The target is a SnoaL-like domain-containing protein from Alcaligenaceae.

Target sequence: MEHHLDADMPAIHTICKDLAVRTACLVDQQNYEALVQLFTPDASLVRPGGEPLVGRAQILASYQSKPKERLTRHFVTNSVVYEADLHSARMTSYVLLWSAAADSPLEAFGRKADARQVAGQFDDYLVRTEEGWRIAQRSASFQMYRE

Starting antibody Fv, with heavy (HC) and light (LC) chains each numbered sequentially: VH: QVQLQESGPGLVAPSQSLSITCTVSGFSLFFFNINWVRQPPGKGLEWLGMIGKNGGANYNSALKSRLSISKDNSKSQVFLKMNSLHTDDTARYYCARERLNGLKYWGQGTTVTVSS VL: DIVLTQSPASLSASVGETVTITCRASGNVYNRLAWYQQKQGKSPQLLVYYTDRLADGVPSRFSGSGSGTQYSLKINSLQPDDFGSYYCQHLFSPYTFGGGTKLEIK

Every structure and binding outcome described here is a computer prediction, not a measurement.

## Trial 1: HC position 100

What does HC Leu100Arg do in CDR-H3? Predicted affinity falls sharply. The leucine lies against target Glu83, Ala84, Asp85, Ser88, Ala89 and Tyr125, and its backbone hydrogen-bonds to Glu83. With arginine, the antibody cannot be placed reliably on the target. Although the nearby acids might seem to invite a positive charge, this site probably needs a compact, nonpolar side chain.

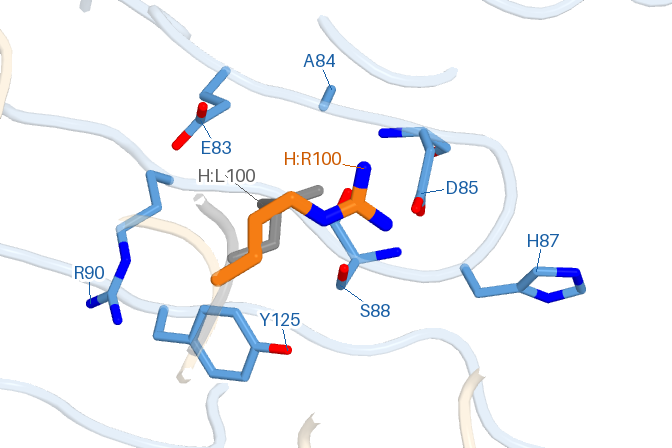
HC Leu100Arg overlaid on the earlier pose, with the old side chain in gray, the new one in orange and target residues, including Glu83, Asp85 and Tyr125, in blue. Throughout, dashed lines are the polar contacts of just the one model drawn; the discussion ignores those that don't recur across predictions.

## Trial 2: HC position 99

How does the neighboring substitution HC Arg99Asn fare? The calculation strongly disfavors it. The arginine rests against target Glu83, forms a salt bridge with it and hydrogen-bonds to the backbone of target Ala84. Asparagine lacks both the charge and the reach, which may be why the variant yields no dependable binding geometry.

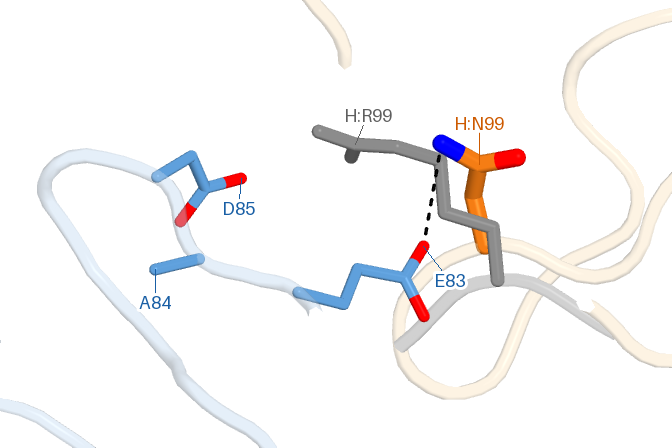
HC Arg99Asn beside target Glu83, Ala84 and Asp85.

## Trial 3: LC positions 30 and 53

What follows from LC Tyr30Lys + LC Arg53Tyr? Predicted affinity is essentially unchanged, so the starting design remains the baseline. In CDR-L1, lysine touches target Val54 as tyrosine does. In CDR-L2, the new tyrosine stays against target His87, loses the hydrogen bond to its backbone and adds contact with target Val127. The substitutions may each be neutral, or they may offset one another.

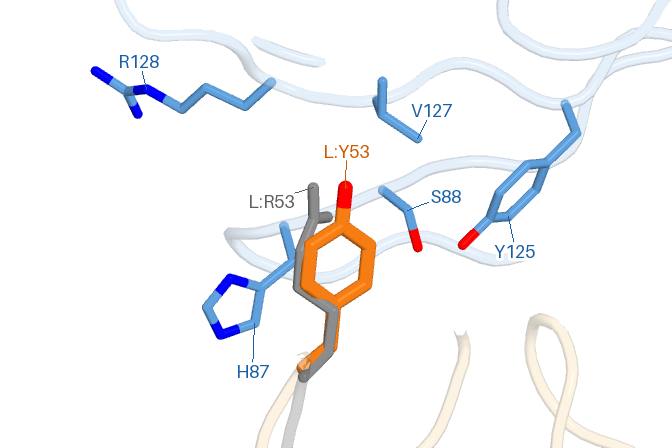
LC Arg53Tyr with target residues including His87 and Val127.

## Trial 4: LC position 30

What about LC Tyr30Met alone? The calculation finds little difference, and the baseline stays. Methionine keeps the contact with target Val54 and also reaches target Asp42, while HC Asn101 gains a hydrogen bond to target Gln137. The aromatic ring seems dispensable, and the extra contacts bring no evident benefit.

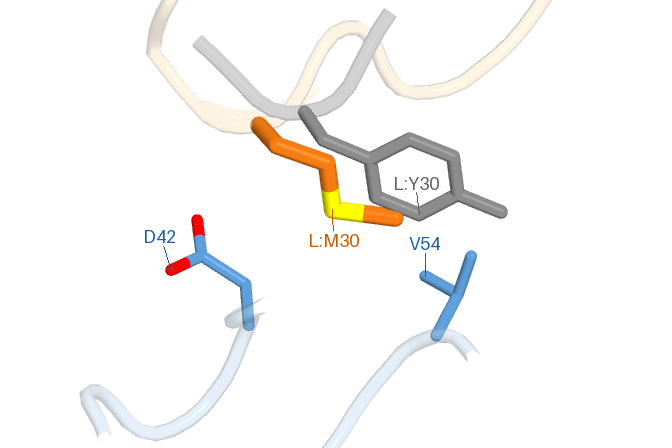
LC Tyr30Met next to target Asp42 and Val54.

## Trial 5: HC position 101

How does CDR-H3 respond to HC Asn101Leu? Predicted affinity rises, making this the new baseline. Asparagine hydrogen-bonds to target Arg90 and touches target Tyr125, whereas leucine gives up the bond and lies against both. LC Arg32 also gains a hydrogen bond to target Gln137. A nonpolar side chain plausibly suits the ring of target Tyr125 and the hydrocarbon stem of Arg90.

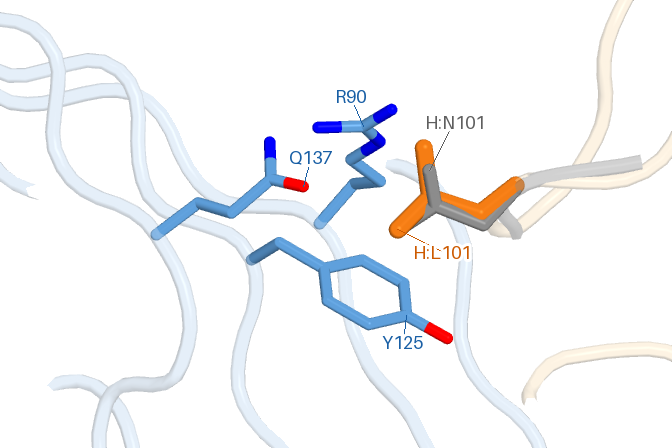
HC Asn101Leu among target Arg90, Tyr125 and Gln137.

## Trial 6: LC position 50

What is the effect of LC Tyr50Arg in CDR-L2? It is expected to reduce affinity and is not kept. Both side chains contact target Tyr125 and Val127, but hydrogen bonds disappear elsewhere: HC Arg99 to the target Ala84 backbone, LC Arg32 to target Gln137, and LC Arg53 to the target His87 backbone. A flexible, charged residue may sit less well on this largely nonpolar patch and unsettle the surrounding interface.

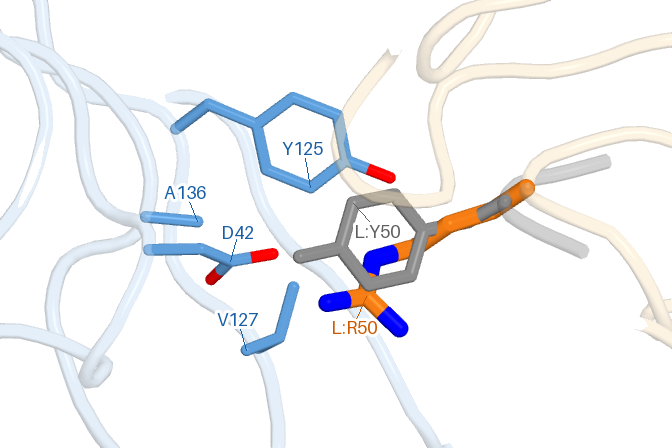
LC Tyr50Arg with target Asp42, Tyr125, Val127 and Ala136.

## Trial 7: HC position 53

Which way does HC Lys53Asn, in CDR-H2, move the prediction? It is favored and joins the baseline. Lysine forms a salt bridge with target Asp123 and a hydrogen bond to target Tyr82, while asparagine hydrogen-bonds to target Gln121 and Asp123. Some contacts lapse elsewhere, including the bond from HC Arg99 to the target Ala84 backbone. One possible explanation is that a short, neutral amide satisfies these polar partners at a lower cost in shedding water and losing flexibility.

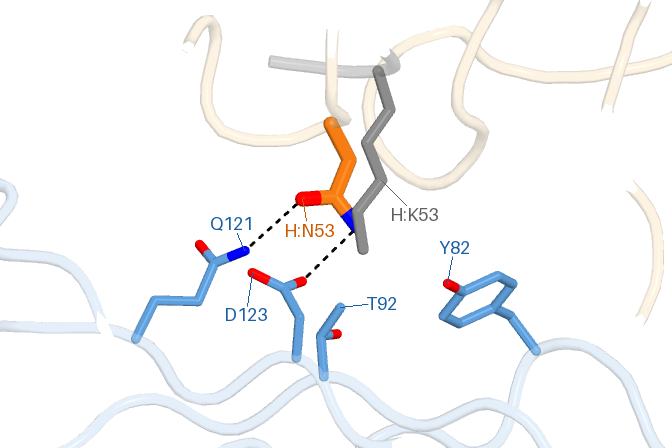
HC Lys53Asn near target Tyr82, Thr92, Gln121 and Asp123.

## Trial 8: HC position 32

What happens when HC Phe32Tyr adds a hydroxyl to CDR-H1? Predicted affinity holds about level, and phenylalanine stays. Either ring lies against target Tyr82 and Glu83, and tyrosine adds a hydrogen bond to the Tyr82 backbone. That bond may only repay the loss of similar bonds to water.

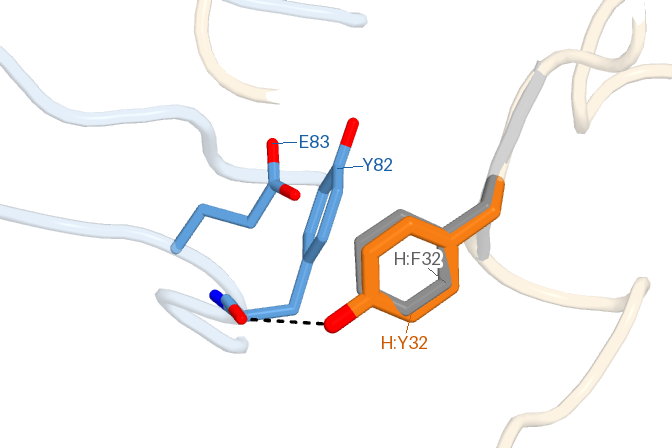
HC Phe32Tyr alongside target Tyr82 and Glu83.

## Trial 9: HC position 101 and LC position 53

How does HC Leu101Met + LC Arg53His compare with the baseline? The pair is expected to enhance affinity, and both substitutions are carried forward. Methionine retains the contact with target Tyr125. Histidine remains against target His87, without arginine's bond to its backbone. The HC Leu100 backbone gains a hydrogen bond to target Arg90, while HC Asn53 loses its bond to target Gln121 and LC Tyr30 loses contact with target Asp42. CDR-H3 may be better seated, but neither substitution can be credited alone.

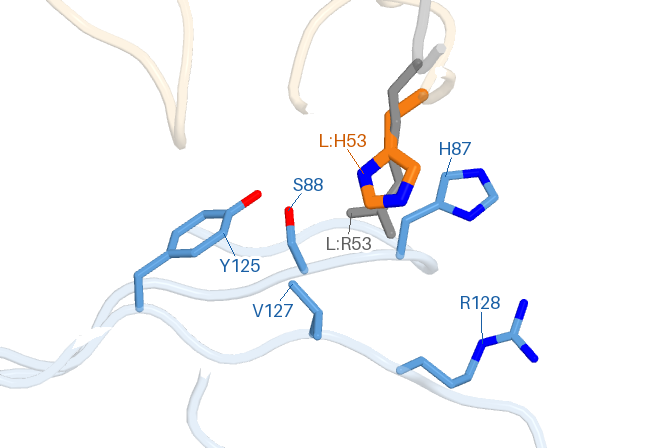
LC Arg53His with target residues including His87, Ser88 and Val127.

## Trial 10: LC position 32

What comes of LC Arg32Leu in CDR-L1? Predicted affinity falls, so arginine is retained. Its hydrogen bonds to target Ser44 and the target Ala136 backbone give way to a leucine contact with target Tyr125, and HC Leu100 loses its backbone bond to target Arg90. New contacts elsewhere, with target Ala84 and Ala136, apparently cannot replace these polar links.

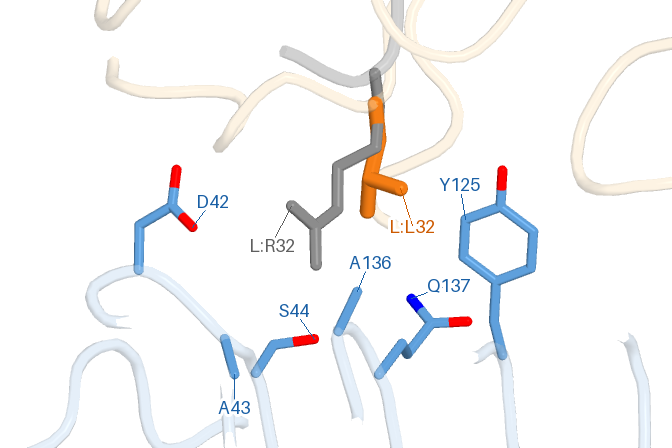
LC Arg32Leu with target residues including Ser44, Tyr125 and Ala136.

## Trial 11: HC position 99

How does the calculation treat HC Arg99Pro? It is heavily disfavored. Proline still touches target Glu83, and its backbone bonds to target Arg90, but the salt bridge is gone. Next door, HC Leu100 loses its backbone bonds to target Glu83 and Arg90 and its contact with target Asp85. Together with the asparagine result, this suggests that arginine's charge and length matter, and proline may also distort the loop.

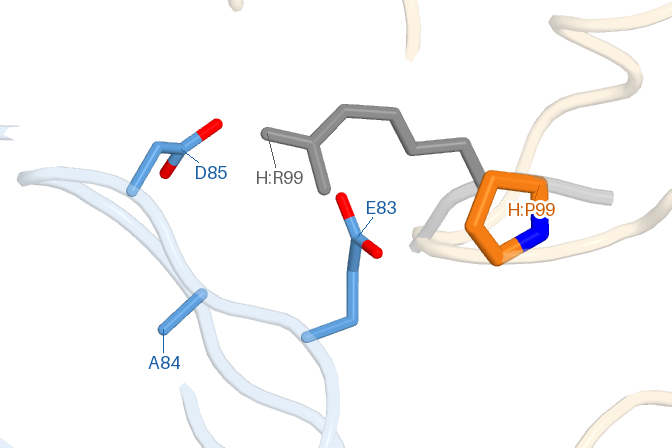
HC Arg99Pro near target Glu83, Ala84 and Asp85.

## Trial 12: HC position 100

What does a negative charge do, with HC Leu100Glu? Predicted affinity falls steeply. Leucine nestles among target Glu83, Asp85, Ala89 and Tyr125, whereas the glutamate variant has no trustworthy modelled placement. Repulsion from the target's acids could contribute, but arginine is also strongly disfavored here, so loss of leucine's nonpolar fit is the likelier shared cause.

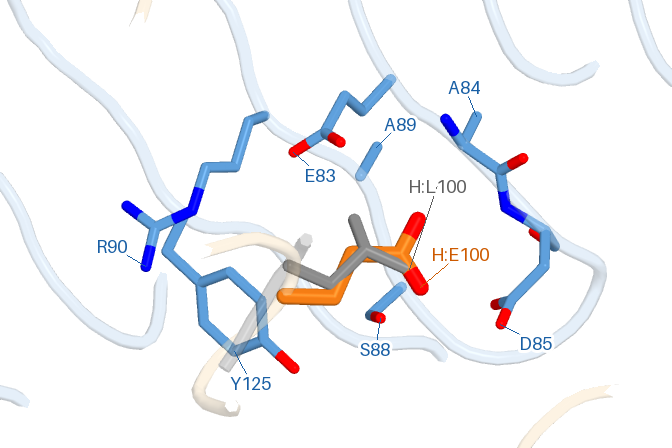
HC Leu100Glu superimposed on the earlier pose, with target residues including Glu83, Asp85, Arg90 and Tyr125.

## Trial 13: LC position 32

Where does LC Arg32Tyr lead? It is expected to reduce affinity and is set aside. Tyrosine preserves the hydrogen bond to the target Ala136 backbone and touches target Tyr125. As with leucine, however, the bond to target Ser44 disappears, along with the HC Leu100 backbone bond to target Arg90. These shared losses may explain both results.

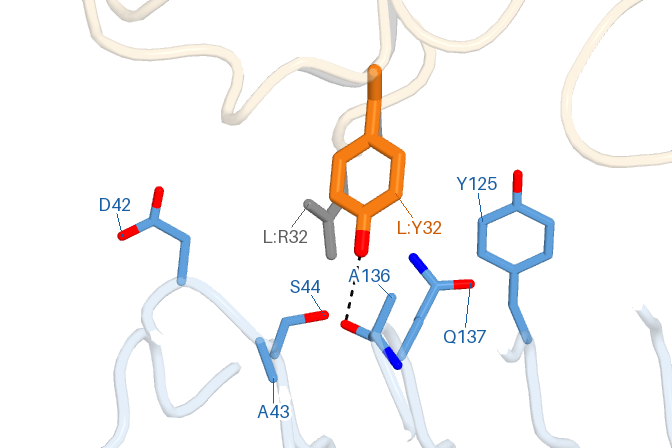
LC Arg32Tyr amid target residues including Ser44, Tyr125 and Ala136.

## Trial 14: HC positions 31 and 101

What results from HC Phe31Gly + HC Met101Asn? The calculation strongly disfavors the pair and finds no reliable bound arrangement. In the baseline, the CDR-H1 phenylalanine covers target Val80 and Tyr82, and the methionine meets target Tyr125. Both substitutions remove nonpolar surface. The starting design accommodates HC Asn101, which casts suspicion on the glycine, although its effect is not isolated.

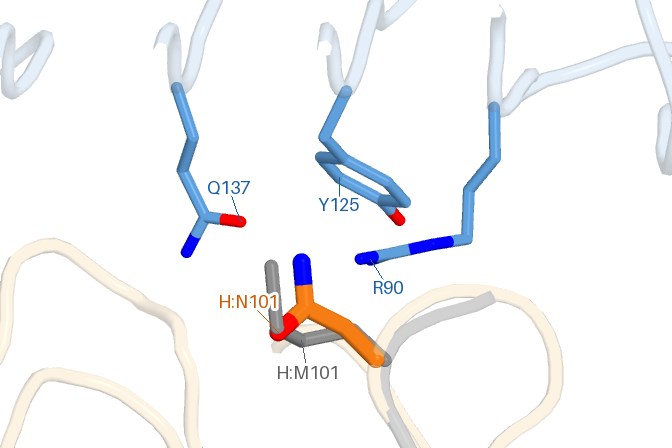
HC Met101Asn beside target Arg90, Tyr125 and Gln137.

## Trial 15: LC position 30

How does LC Tyr30Leu fare? Predicted affinity rises, and leucine enters the baseline. Like tyrosine, it contacts target Val54, but its neighbors do more: LC Asn31 gains a hydrogen bond to target Asp42, and LC Arg32 now touches and hydrogen-bonds to target Gln137. Since methionine makes little difference in an earlier baseline, leucine's branched shape may be what helps CDR-L1 settle.

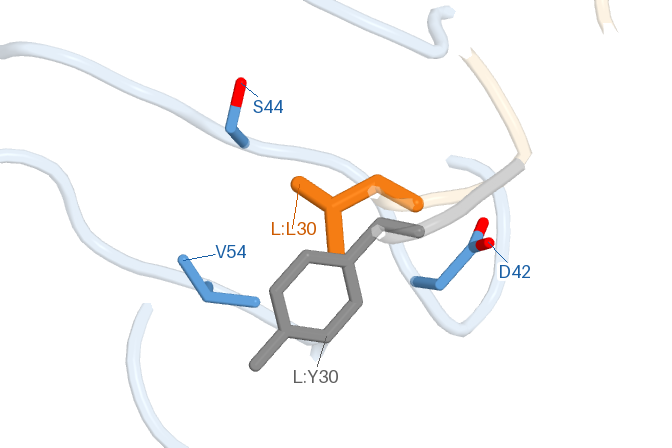
LC Tyr30Leu with target Asp42, Ser44 and Val54.

## Trial 16: HC positions 98 and 100

What does HC Glu98Asn + HC Leu100Gln do in CDR-H3? It is expected to reduce affinity greatly, and no credible complex emerges. The pair removes the glutamate's salt bridge to target Arg90 and puts a polar amide where leucine meets target Ala89, Tyr125 and their neighbors. The result fits the other HC Leu100 replacements, but the share due to each substitution is unknown.

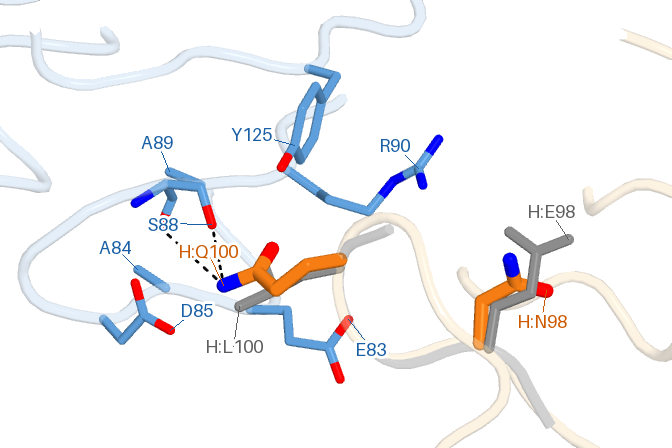
HC Glu98Asn + HC Leu100Gln with target residues including Glu83, Ala89, Arg90 and Tyr125.

## Trial 17: LC positions 50 and 92

What is the effect of LC Tyr50Leu + LC Phe92Trp? Predicted affinity falls a long way, and the baseline stands. In CDR-L3, phenylalanine only grazes target Ser44 and Val54, while tryptophan lies against both and reaches target Pro52. The leucine, however, scarcely meets target Tyr125, where tyrosine covers both it and Val127. HC Leu100 also loses contact with target Tyr125, and LC Asn31 and Arg32 lose their bonds to target Asp42 and Ser44. The missing ring, the added bulk or both could be responsible.

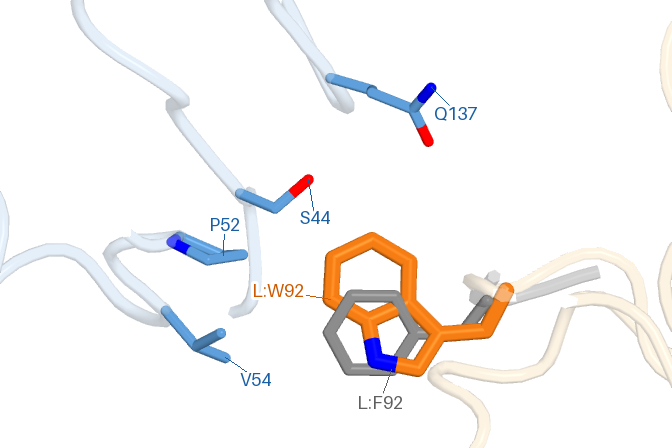
LC Phe92Trp near target Ser44, Pro52, Val54 and Gln137.

## The resulting design

The best design is the baseline from trial 15, which differs from the start by HC Lys53Asn + HC Asn101Met + LC Tyr30Leu + LC Arg53His. Its predicted affinity is far higher than that of the starting design, and its interface is modelled with confidence.

Final sequence: VH: QVQLQESGPGLVAPSQSLSITCTVSGFSLFFFNINWVRQPPGKGLEWLGMIGNNGGANYNSALKSRLSISKDNSKSQVFLKMNSLHTDDTARYYCARERLMGLKYWGQGTTVTVSS VL: DIVLTQSPASLSASVGETVTITCRASGNVLNRLAWYQQKQGKSPQLLVYYTDHLADGVPSRFSGSGSGTQYSLKINSLQPDDFGSYYCQHLFSPYTFGGGTKLEIK

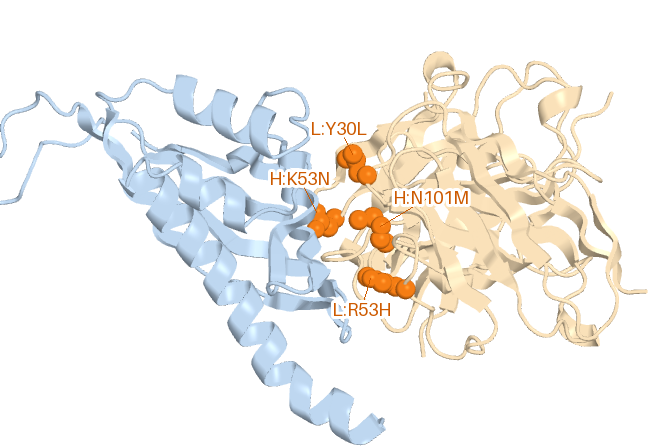
The whole final complex, with the target in pale blue, the antibody in pale orange and the side chains that differ from the start as orange spheres.

## What this target wants

The predictions favor an interface built around CDR-H3. HC Leu100 supplies a compact, nonpolar side chain against target Ala89 and Tyr125, while its backbone bonds to target Glu83 and Arg90. Complementary charges sit beside it, with HC Arg97 and Arg99 at target Glu83 and HC Glu98 at target Arg90. At HC position 101, a nonpolar leucine or methionine suits target Tyr125.

Around this center, the favored designs keep aromatic rings at HC positions 31 and 32 against target Tyr82, and at LC position 50 against target Tyr125 and Val127. They use a short amide at HC position 53 for target Asp123, and arginine at LC position 32 for target Ser44, Ala136 and Gln137. LC positions 30 and 53 are more tolerant, with leucine favored at the former and histidine, as part of a pair, at the latter.

The calculations argue against charged or polar replacements for HC Leu100, against giving up HC Arg99 or LC Arg32, and against removing the ring of LC Tyr50 or, less certainly, HC Phe31. An added contact does not by itself raise predicted affinity, so each substitution is best judged by what happens across the whole interface.